An arginine at the end of a target helix stood at the center of this site, meeting both the side chains and the backbone of a nanobody's CDR3 loop. The target was a MerR family transcriptional regulator from Deinococcus, possibly a single domain of it, and the binder was a 119-residue VHH. Every structure and binding effect described here is a computed prediction, and none was measured.

Target sequence: MQATAPHAPATLSIREAAETLGVTAHTLRYYERVGLLTGVPRDASTHRQYTPRELEMLRFLLRLRATGMPIRQMSTYVDLVRAGEHTLAERQALLAAHERAVVERIAQLQGDLQAVRQKLNVYATLAAPDLAAQKG

Starting binder: QVQLQESGGGLVQAGGSLRLSCAASGITLSRYIAAWYRQTPGKQRERIAIILRNGMTLYVDSVKGRFTISRDDAKNTMYLQMNSLIPEDTAVYYCNLDAGFFFENYDFWGRGTQVTVSS

Computed backbone of the complex, before any changes:
Amino acid sequence: MQATAPHAPATLSIREAAETLGVTAHTLRYYERVGLLTGVPRDASTHRQYTPRELEMLRFLLRLRATGMPIRQMSTYVDLVRAGEHTLAERQALLAAHERAVVERIAQLQGDLQAVRQKLNVYATLAAPDLAAQKG
Amino acid sequence: QVQLQESGGGLVQAGGSLRLSCAASGITLSRYIAAWYRQTPGKQRERIAIILRNGMTLYVDSVKGRFTISRDDAKNTMYLQMNSLIPEDTAVYYCNLDAGFFFENYDFWGRGTQVTVSS
Repeated sequence: MQATAPHAPATLSIREAAETLGVTAHTLRYYERVGLLTGVPRDASTHRQYTPRELEMLRFLLRLRATGMPIRQMSTYVDLVRAGEHTLAERQALLAAHERAVVERIAQLQGDLQAVRQKLNVYATLAAPDLAAQKG
Repeated sequence: QVQLQESGGGLVQAGGSLRLSCAASGITLSRYIAAWYRQTPGKQRERIAIILRNGMTLYVDSVKGRFTISRDDAKNTMYLQMNSLIPEDTAVYYCNLDAGFFFENYDFWGRGTQVTVSS
């Protein structure tokens, strides 16, 4: 694609897309295999090409995955997007439910972090020199 | 080769029911979003029912509660059960399969089947 005419939209190979998104090509092939990436290839020799718009969708899907969304829910989200503007409420509901789950997980992690910090304080106190024993 | 074939259309009195079928060959229906559209003369084709890959269904308001889209994966066939039909439902009905990647427009269409609802 780098040698194409200047009027064609830029597209990326799976390797270029993976590099841009900070993942491996294996990750993107996995998403194709599990049905997250929709579509029928138009011929057997065509490798999937990614436009900037598709990369931004993939970037969002990767964030949904990193925050714990199951692949099946991500696939539902993709289907709703493809179904058109009349599904905006369903998309909002799906993402709002996910938002609540992420907020709950953040609160749990913050509590766990406090327990770790408390343990670190104990060890910092035990390791500190006894400055109170020094005579002035 | 991908083919979609509708059947089950015909003439029915208002208040009656019909079931449309769409048999697919050369493609597995359940791997793609499928839909029913209808068209009256002089108007644009309207998507009235859609079934997502996970089985979730969505309808336009004019048919909600009266029409039911479903899919039989073993027969590779989708259906439209049409109840409480009214004359305004008279149209050519088309089955559709969305095979596009993300934002690509790449659809398969059946040839259509006529439904006529008399008063």

Numbering runs sequentially along each chain, without an antibody numbering scheme. The arginine was the target's R82. Beside it, the binder's F101, F102 and F103 covered a partly hydrophobic patch, with F102 lying against target L37, E54, M57, L58, L61 and V78. CDR1 and CDR2 converged on target D79, and the binder's framework residue R47 hydrogen-bonded to target H86 and the backbone of A83.

All substitutions were in the binder. Each candidate was made from, and compared with, the best design so far, called the template.

## Candidate 1: G100E

The binder's G100, in CDR3, hydrogen-bonded through its backbone to target T38 and R82. Replacing it with glutamate was computed to be strongly unfavorable, and the binder could no longer be placed reliably. An acid might seem a natural partner for R82, but the loop probably needed glycine's small size or backbone freedom here.

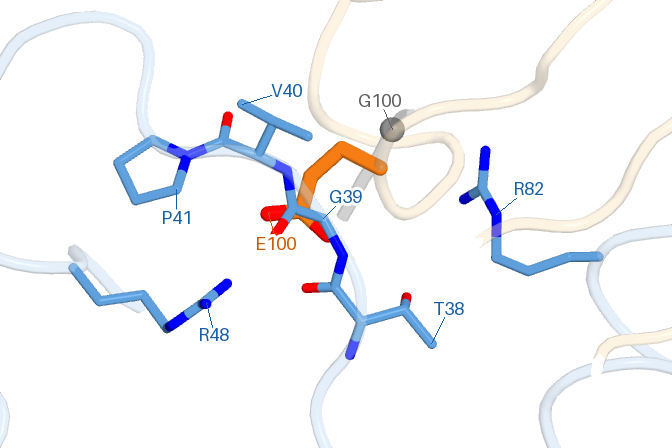
G100E laid onto the template's pose near target T38, G39, V40 and R82, with the old side chain gray, the new one orange and target residues blue. Only one of the repeated predictions is pictured each time, with dashes for its possible hydrogen bonds; only those that persist from model to model count as bonds in the text.

## Candidate 2: G100L

G100L put an uncharged side chain on the same link to target T38 and R82. It too ranked far lower, with no dependable binding mode. Since an acidic and a hydrophobic residue fared alike, crowding or backbone strain was a likelier cause than charge.

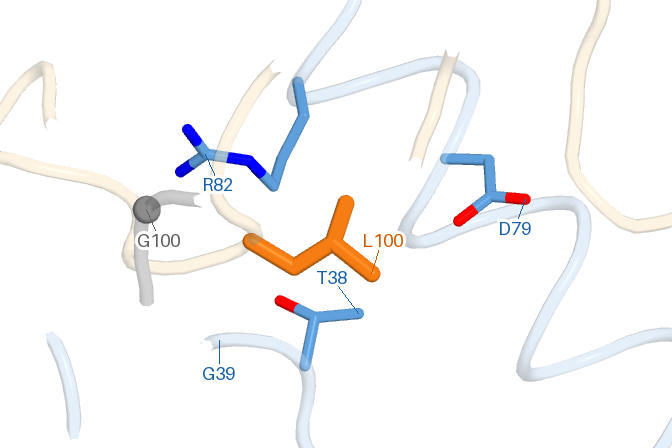
G100L laid onto the template's pose near target T38, G39, D79 and R82.

## Candidate 3: I33Y and F103Q

The binder's I33, in CDR1, rested against target D79, while F103 in CDR3 lay across target R53, E54 and M57. Changing them to tyrosine and glutamine ranked far below the template and left the complex poorly defined. One substitution added bulk and the other removed an aromatic surface, and this candidate could not separate their effects.

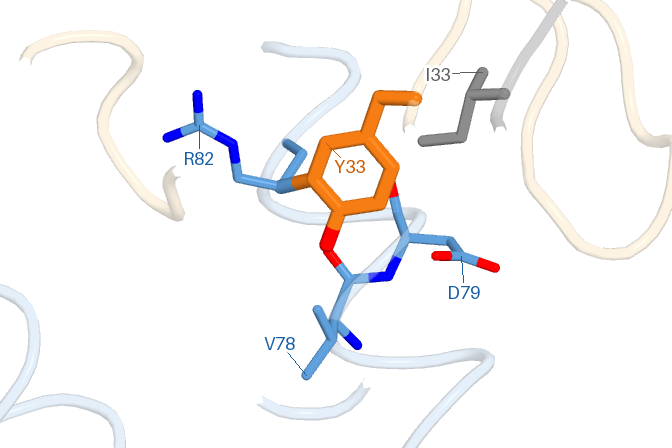
I33Y with target V78, D79 and R82.

## Candidate 4: N105K

N105, in the binder's CDR3, had no lasting contact with the target. Lysine there was computed to be favorable, and this candidate became the template. K105 also stayed clear of the target, and the binder's Y32 lost its contact with target G39. The contacts did not explain the gain, though an effect on loop conformation or overall charge was possible.

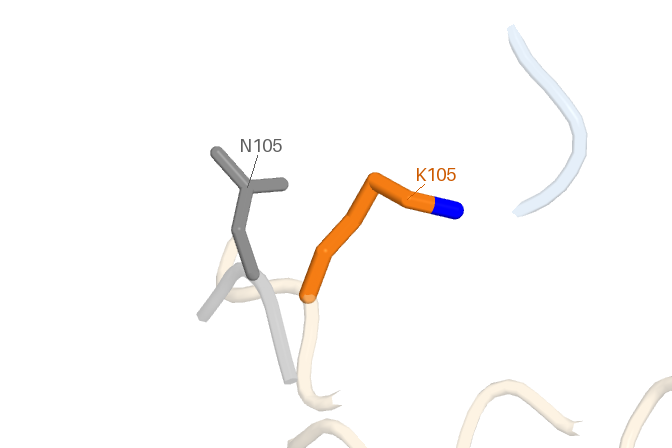
N105K, with no target residue close enough to be drawn.

## Candidate 5: N54A and E104S

The binder's N54, in CDR2, hydrogen-bonded to target T76. Its E104, in CDR3, formed a salt bridge with target R42 and a backbone hydrogen bond to R82. With alanine and serine in their places the design ranked higher, and both substitutions were carried forward.

A54 only grazed target R72, T76 and D79, while S104 lost the salt bridge but kept the bond to R82. The binder's F101 left target R48 and picked up G39, V40 and P41. That new seating may have outweighed the lost polar contacts, but neither substitution could be credited alone.

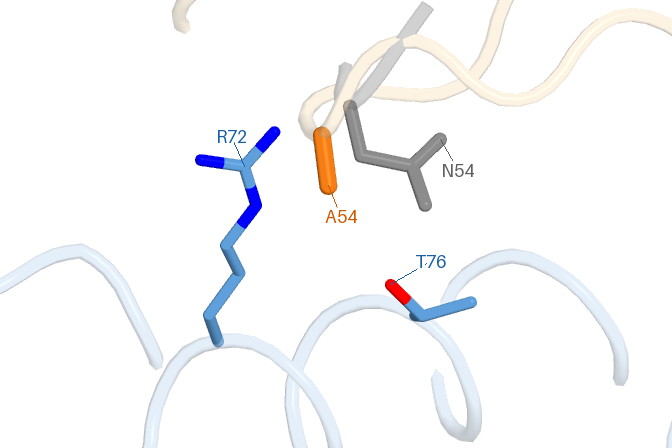
N54A with target R72 and T76.

## Candidate 6: L52I and F101Y

In CDR2, the binder's L52 sat against target D79 and L80. Its F101 now touched target L37, G39, V40, P41, Y50 and E54. Isoleucine and tyrosine at these positions were together computed to be highly unfavorable.

I52 lost target L80, and Y101 retained only G39, V40 and E54. The binder's F103 traded target E54 for V81, and the binder's L58 left target E90. These conservative substitutions seemed to have disturbed the fit widely, with the share of each unclear.

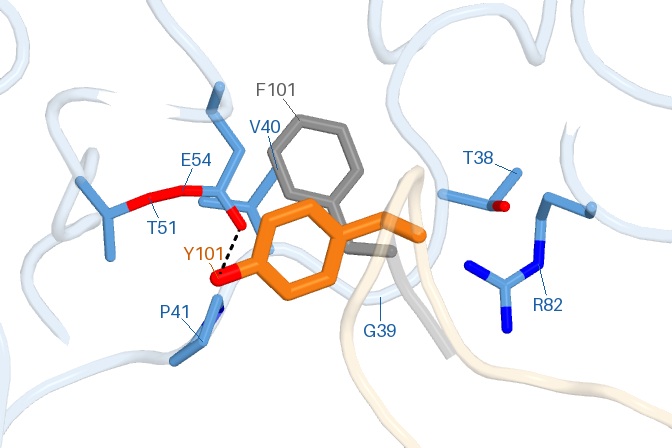
F101Y with target T38, G39, V40, P41 and E54.

## Candidate 7: L52I

L52I was next made alone, at the binder's contact with target D79 and L80. The candidate ranked much lower. I52 touched target T76 and D79 but again missed L80, and the binder's F103 lost target E54. Isoleucine branches closer to the backbone than leucine, so shape probably mattered as well as hydrophobicity. Because this substitution sufficed for a large drop, the effect of F101Y remained unknown.

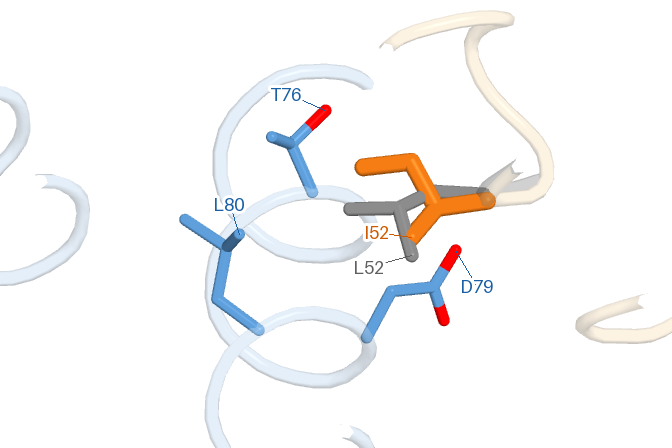
L52I with target T76, D79 and L80.

## Candidate 8: F103D

Aspartate replaced the binder's F103, whose ring covered target R53, E54 and M57. The substitution was computed to be very unfavorable, and no trustworthy docking emerged. Although aspartate could in principle pair with target R53, it offered little nonpolar surface to M57 and would have brought a negative charge near E54.

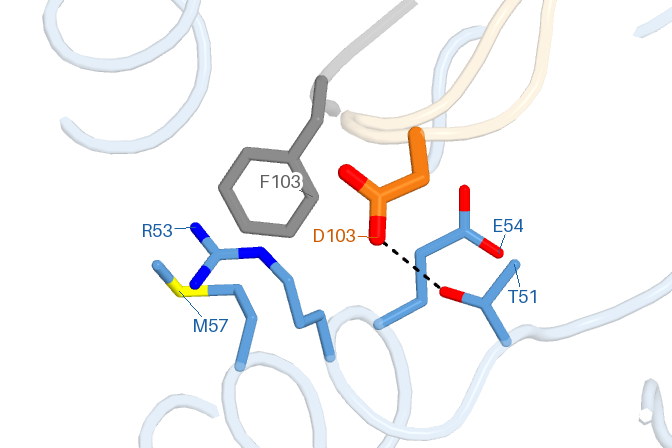
F103D with target T51, R53, E54 and M57.

## Candidate 9: F103I

F103I kept a hydrophobic residue over target R53, E54 and M57. It ranked lower, though by a smaller margin than the aspartate.

I103 held the same partners, but the binder's F101 lost target V40 and P41. Hydrogen bonds involving backbone atoms appeared from the binder's Y32, D98 and A99 to target G39, R82 and V40, respectively, without making up the difference. Hydrophobicity apparently preserved the binding mode, while the broad ring may have seated the loop better.

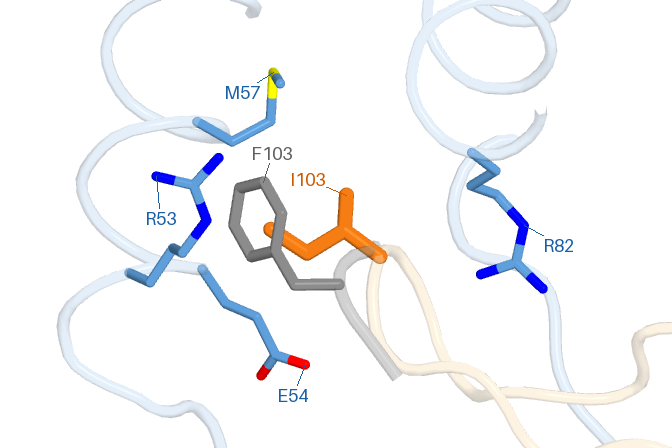
F103I with target R53, E54, M57 and R82.

## Candidate 10: F101L and F103I

This candidate made both outer phenylalanines of the CDR3 trio aliphatic: F101, which spanned target L37, G39, V40, P41, Y50 and E54, and F103, over target R53, E54 and M57. The pair ranked far lower, and the binder's position became uncertain. F103I alone had kept a defined complex, so shrinking the second ring likely removed more packing than the loop could spare.

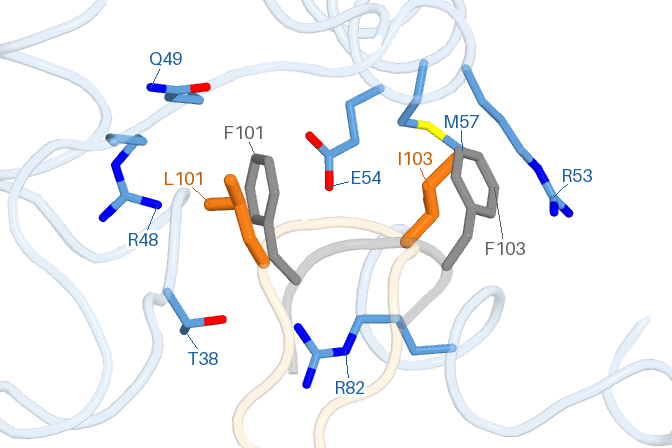
F101L and F103I with target T38, R48, R53, E54, M57 and R82.

## Candidate 11: R53Y

The binder's R53, in CDR2, hydrogen-bonded to target T38 and the backbone of G35. It also engaged target D79 through a salt bridge, side-chain packing and a backbone hydrogen bond. Tyrosine here was computed to be strongly unfavorable and gave no credible placement. A rigid, neutral ring presumably could not replace a long cationic side chain that tied a target loop to a target helix.

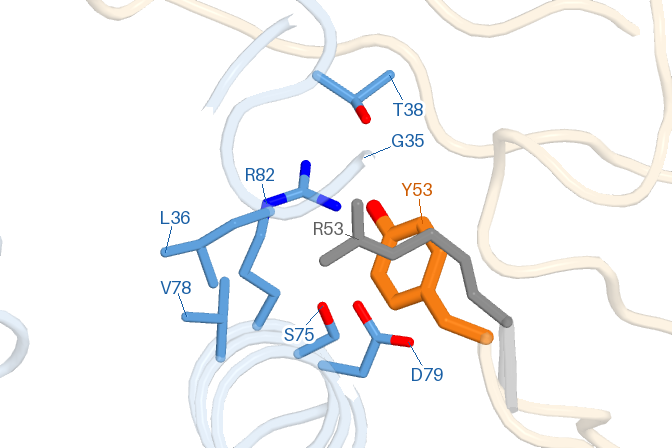
R53Y laid onto the template's pose near target G35, T38, D79 and R82.

## Candidate 12: S104W

The binder's S104 touched the target only through its backbone hydrogen bond to R82. With tryptophan there, the design ranked lower. W104 kept that bond and added packing against target P41, so the contacts did not account for the decline. The large ring may have been awkward for the loop to accommodate.

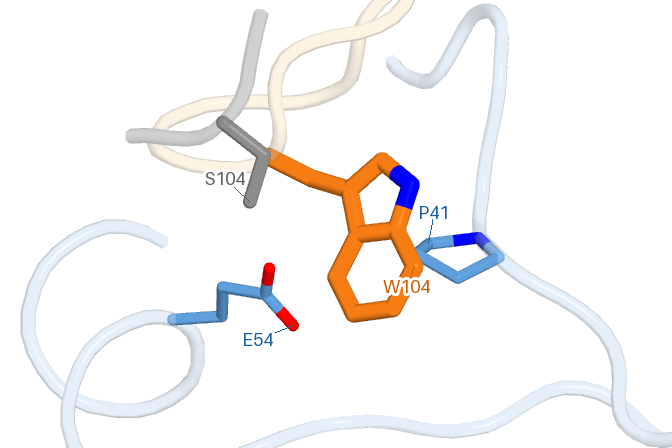
S104W with target P41 and E54.

## Candidate 13: L52W

L52W put the largest side chain at the binder's contact with target D79 and L80. It ranked far beneath the template, and the prediction settled on no clear complex. Taken with the isoleucine result, this suggested a space closely matched to leucine, with no room for an indole.

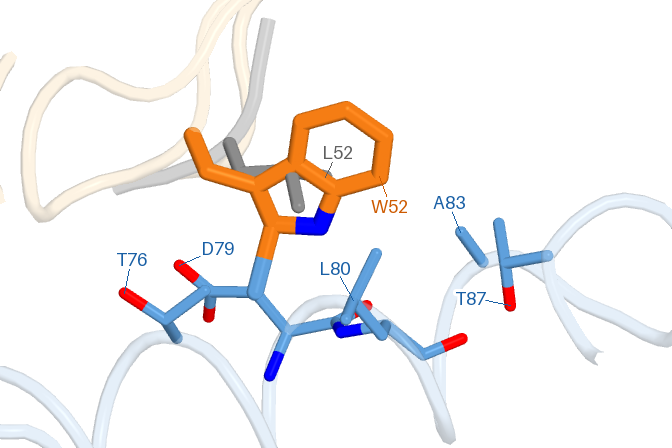
L52W with target T76, D79, L80 and A83.

## Candidate 14: Y32G

Y32, in the binder's CDR1, by now only brushed target T38. Removing its side chain was computed to be favorable, and Y32G joined the template.

G32 had no persistent target contact. However, the binder's R31 now lay against target T38 and hydrogen-bonded to it through its own backbone, while the binder's R53 gained a bond to the backbone of target L36. Glycine probably gave its neighbors the room or flexibility to approach this target loop.

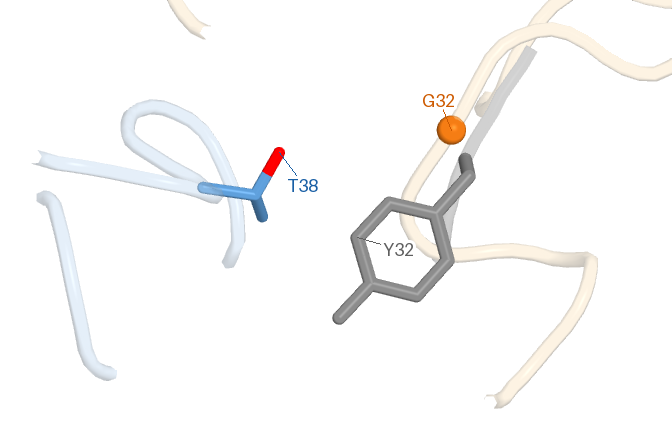
Y32G with target T38.

## Candidate 15: F101S

Serine replaced the binder's F101, which still spanned target L37, G39, V40, P41, Y50 and E54. The candidate ranked much lower.

S101 gave up those partners for a contact with target T38 and a backbone hydrogen bond to R82. The binder's F102 gained target V81, but the contacts that had come with Y32G disappeared, and the binder's R53 sat close to the like charge of target R82. The ring seemed to help position the binder beyond its own contact patch.

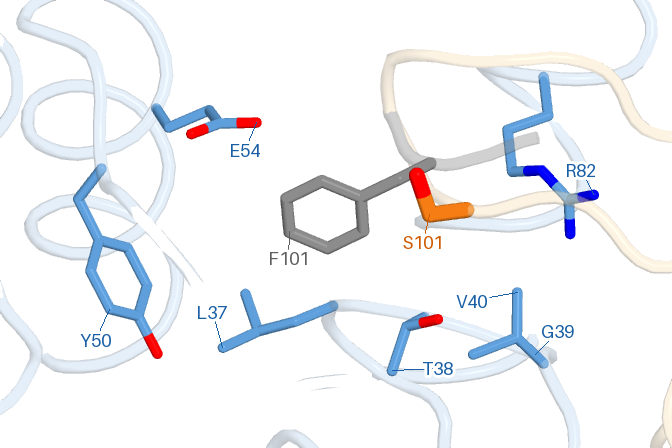
F101S with target L37, T38, V40, Y50, E54 and R82.

## Candidate 16: L52K

L52K placed a positive charge where the binder's leucine met target D79 and L80. This was computed to be highly unfavorable, with no reliable arrangement of the two chains. Lysine might have paired with D79, but the binder's R53 already did so. As with the other replacements, losing leucine's fit against L80 was a plausible cause.

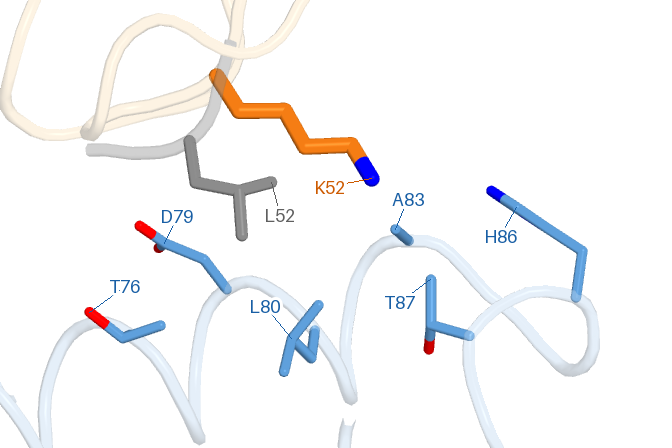
L52K with target T76, D79, L80 and A83.

## Candidate 17: F101L

F101L was now made alone, shrinking the binder's ring that reached from the target's L37–P41 loop to Y50 and E54. The design ranked far lower. L101 kept target L37 and V40 and added R48, but lost G39, P41, Y50 and E54. The binder's R31 also stopped packing against target T38. Leucine was hydrophobic yet apparently lacked the breadth to cover this surface.

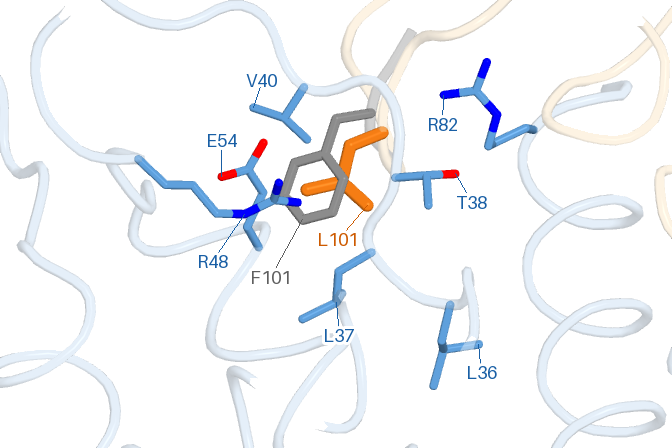
F101L with target L37, V40, R48 and E54.

## Candidate 18: I33Y

In this template the binder's I33 lay against target D79 and R82. Tyrosine at that position, now without a second substitution, was computed to be very unfavorable, and the binder could not be confidently located. The ring probably crowded the target residues on which CDR2 and CDR3 depended. I33Y might thus have sufficed for the drop in candidate 3, leaving the effect of F103Q unresolved.

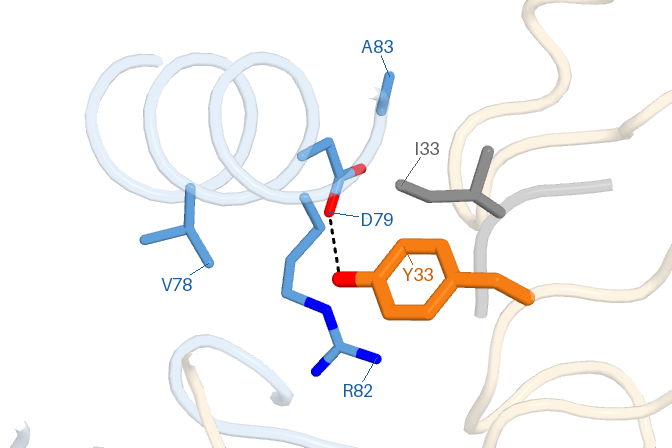
I33Y with target V78, D79, R82 and A83.

## The final design and the site

The best design was candidate 14, carrying Y32G, N54A, E104S and N105K. It ranked far higher than the starting binder, and its interface was predicted with confidence.

Final binder: QVQLQESGGGLVQAGGSLRLSCAASGITLSRGIAAWYRQTPGKQRERIAIILRAGMTLYVDSVKGRFTISRDDAKNTMYLQMNSLIPEDTAVYYCNLDAGFFFSKYDFWGRGTQVTVSS

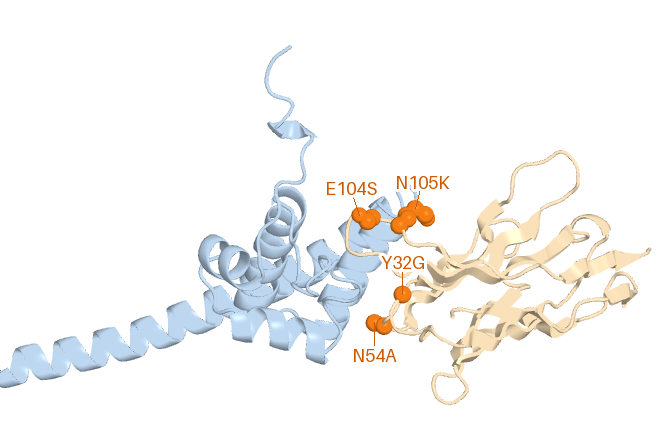
The final complex, with the target pale blue, the binder pale orange and the side chains that differ from the start shown as orange spheres.

The predictions favored a CDR3 with glycine at 100 followed by three phenylalanines. F101 spanned the target's L37–P41 loop and Y50, F102 occupied the hydrophobic patch around target M57, L58, L61 and V78, and F103 covered target R53, E54 and M57. Target R82 was held by a salt bridge from the binder's D98 and by the backbones of G100, F102 and S104. D98 and F102 were never varied, so their importance rested on contacts alone.

Around target D79, the predictions favored the binder's compact I33, a leucine at 52 to reach target L80, and an arginine at 53 to link D79 with target G35, L36 and T38. The binder's R47, M56 and L58, also unvaried, extended the interface to target T76, L80, A83, H86 and E90.

At the margins, the predictions favored glycine at binder position 32, alanine at 54 together with serine at 104, and lysine at 105. They argued against added bulk at 33, 100 and 104, smaller side chains at 101 and 103, and any tested departure from L52 or R53. Placing a charge near an oppositely charged target residue did not compensate, in these models, for losing a close fit.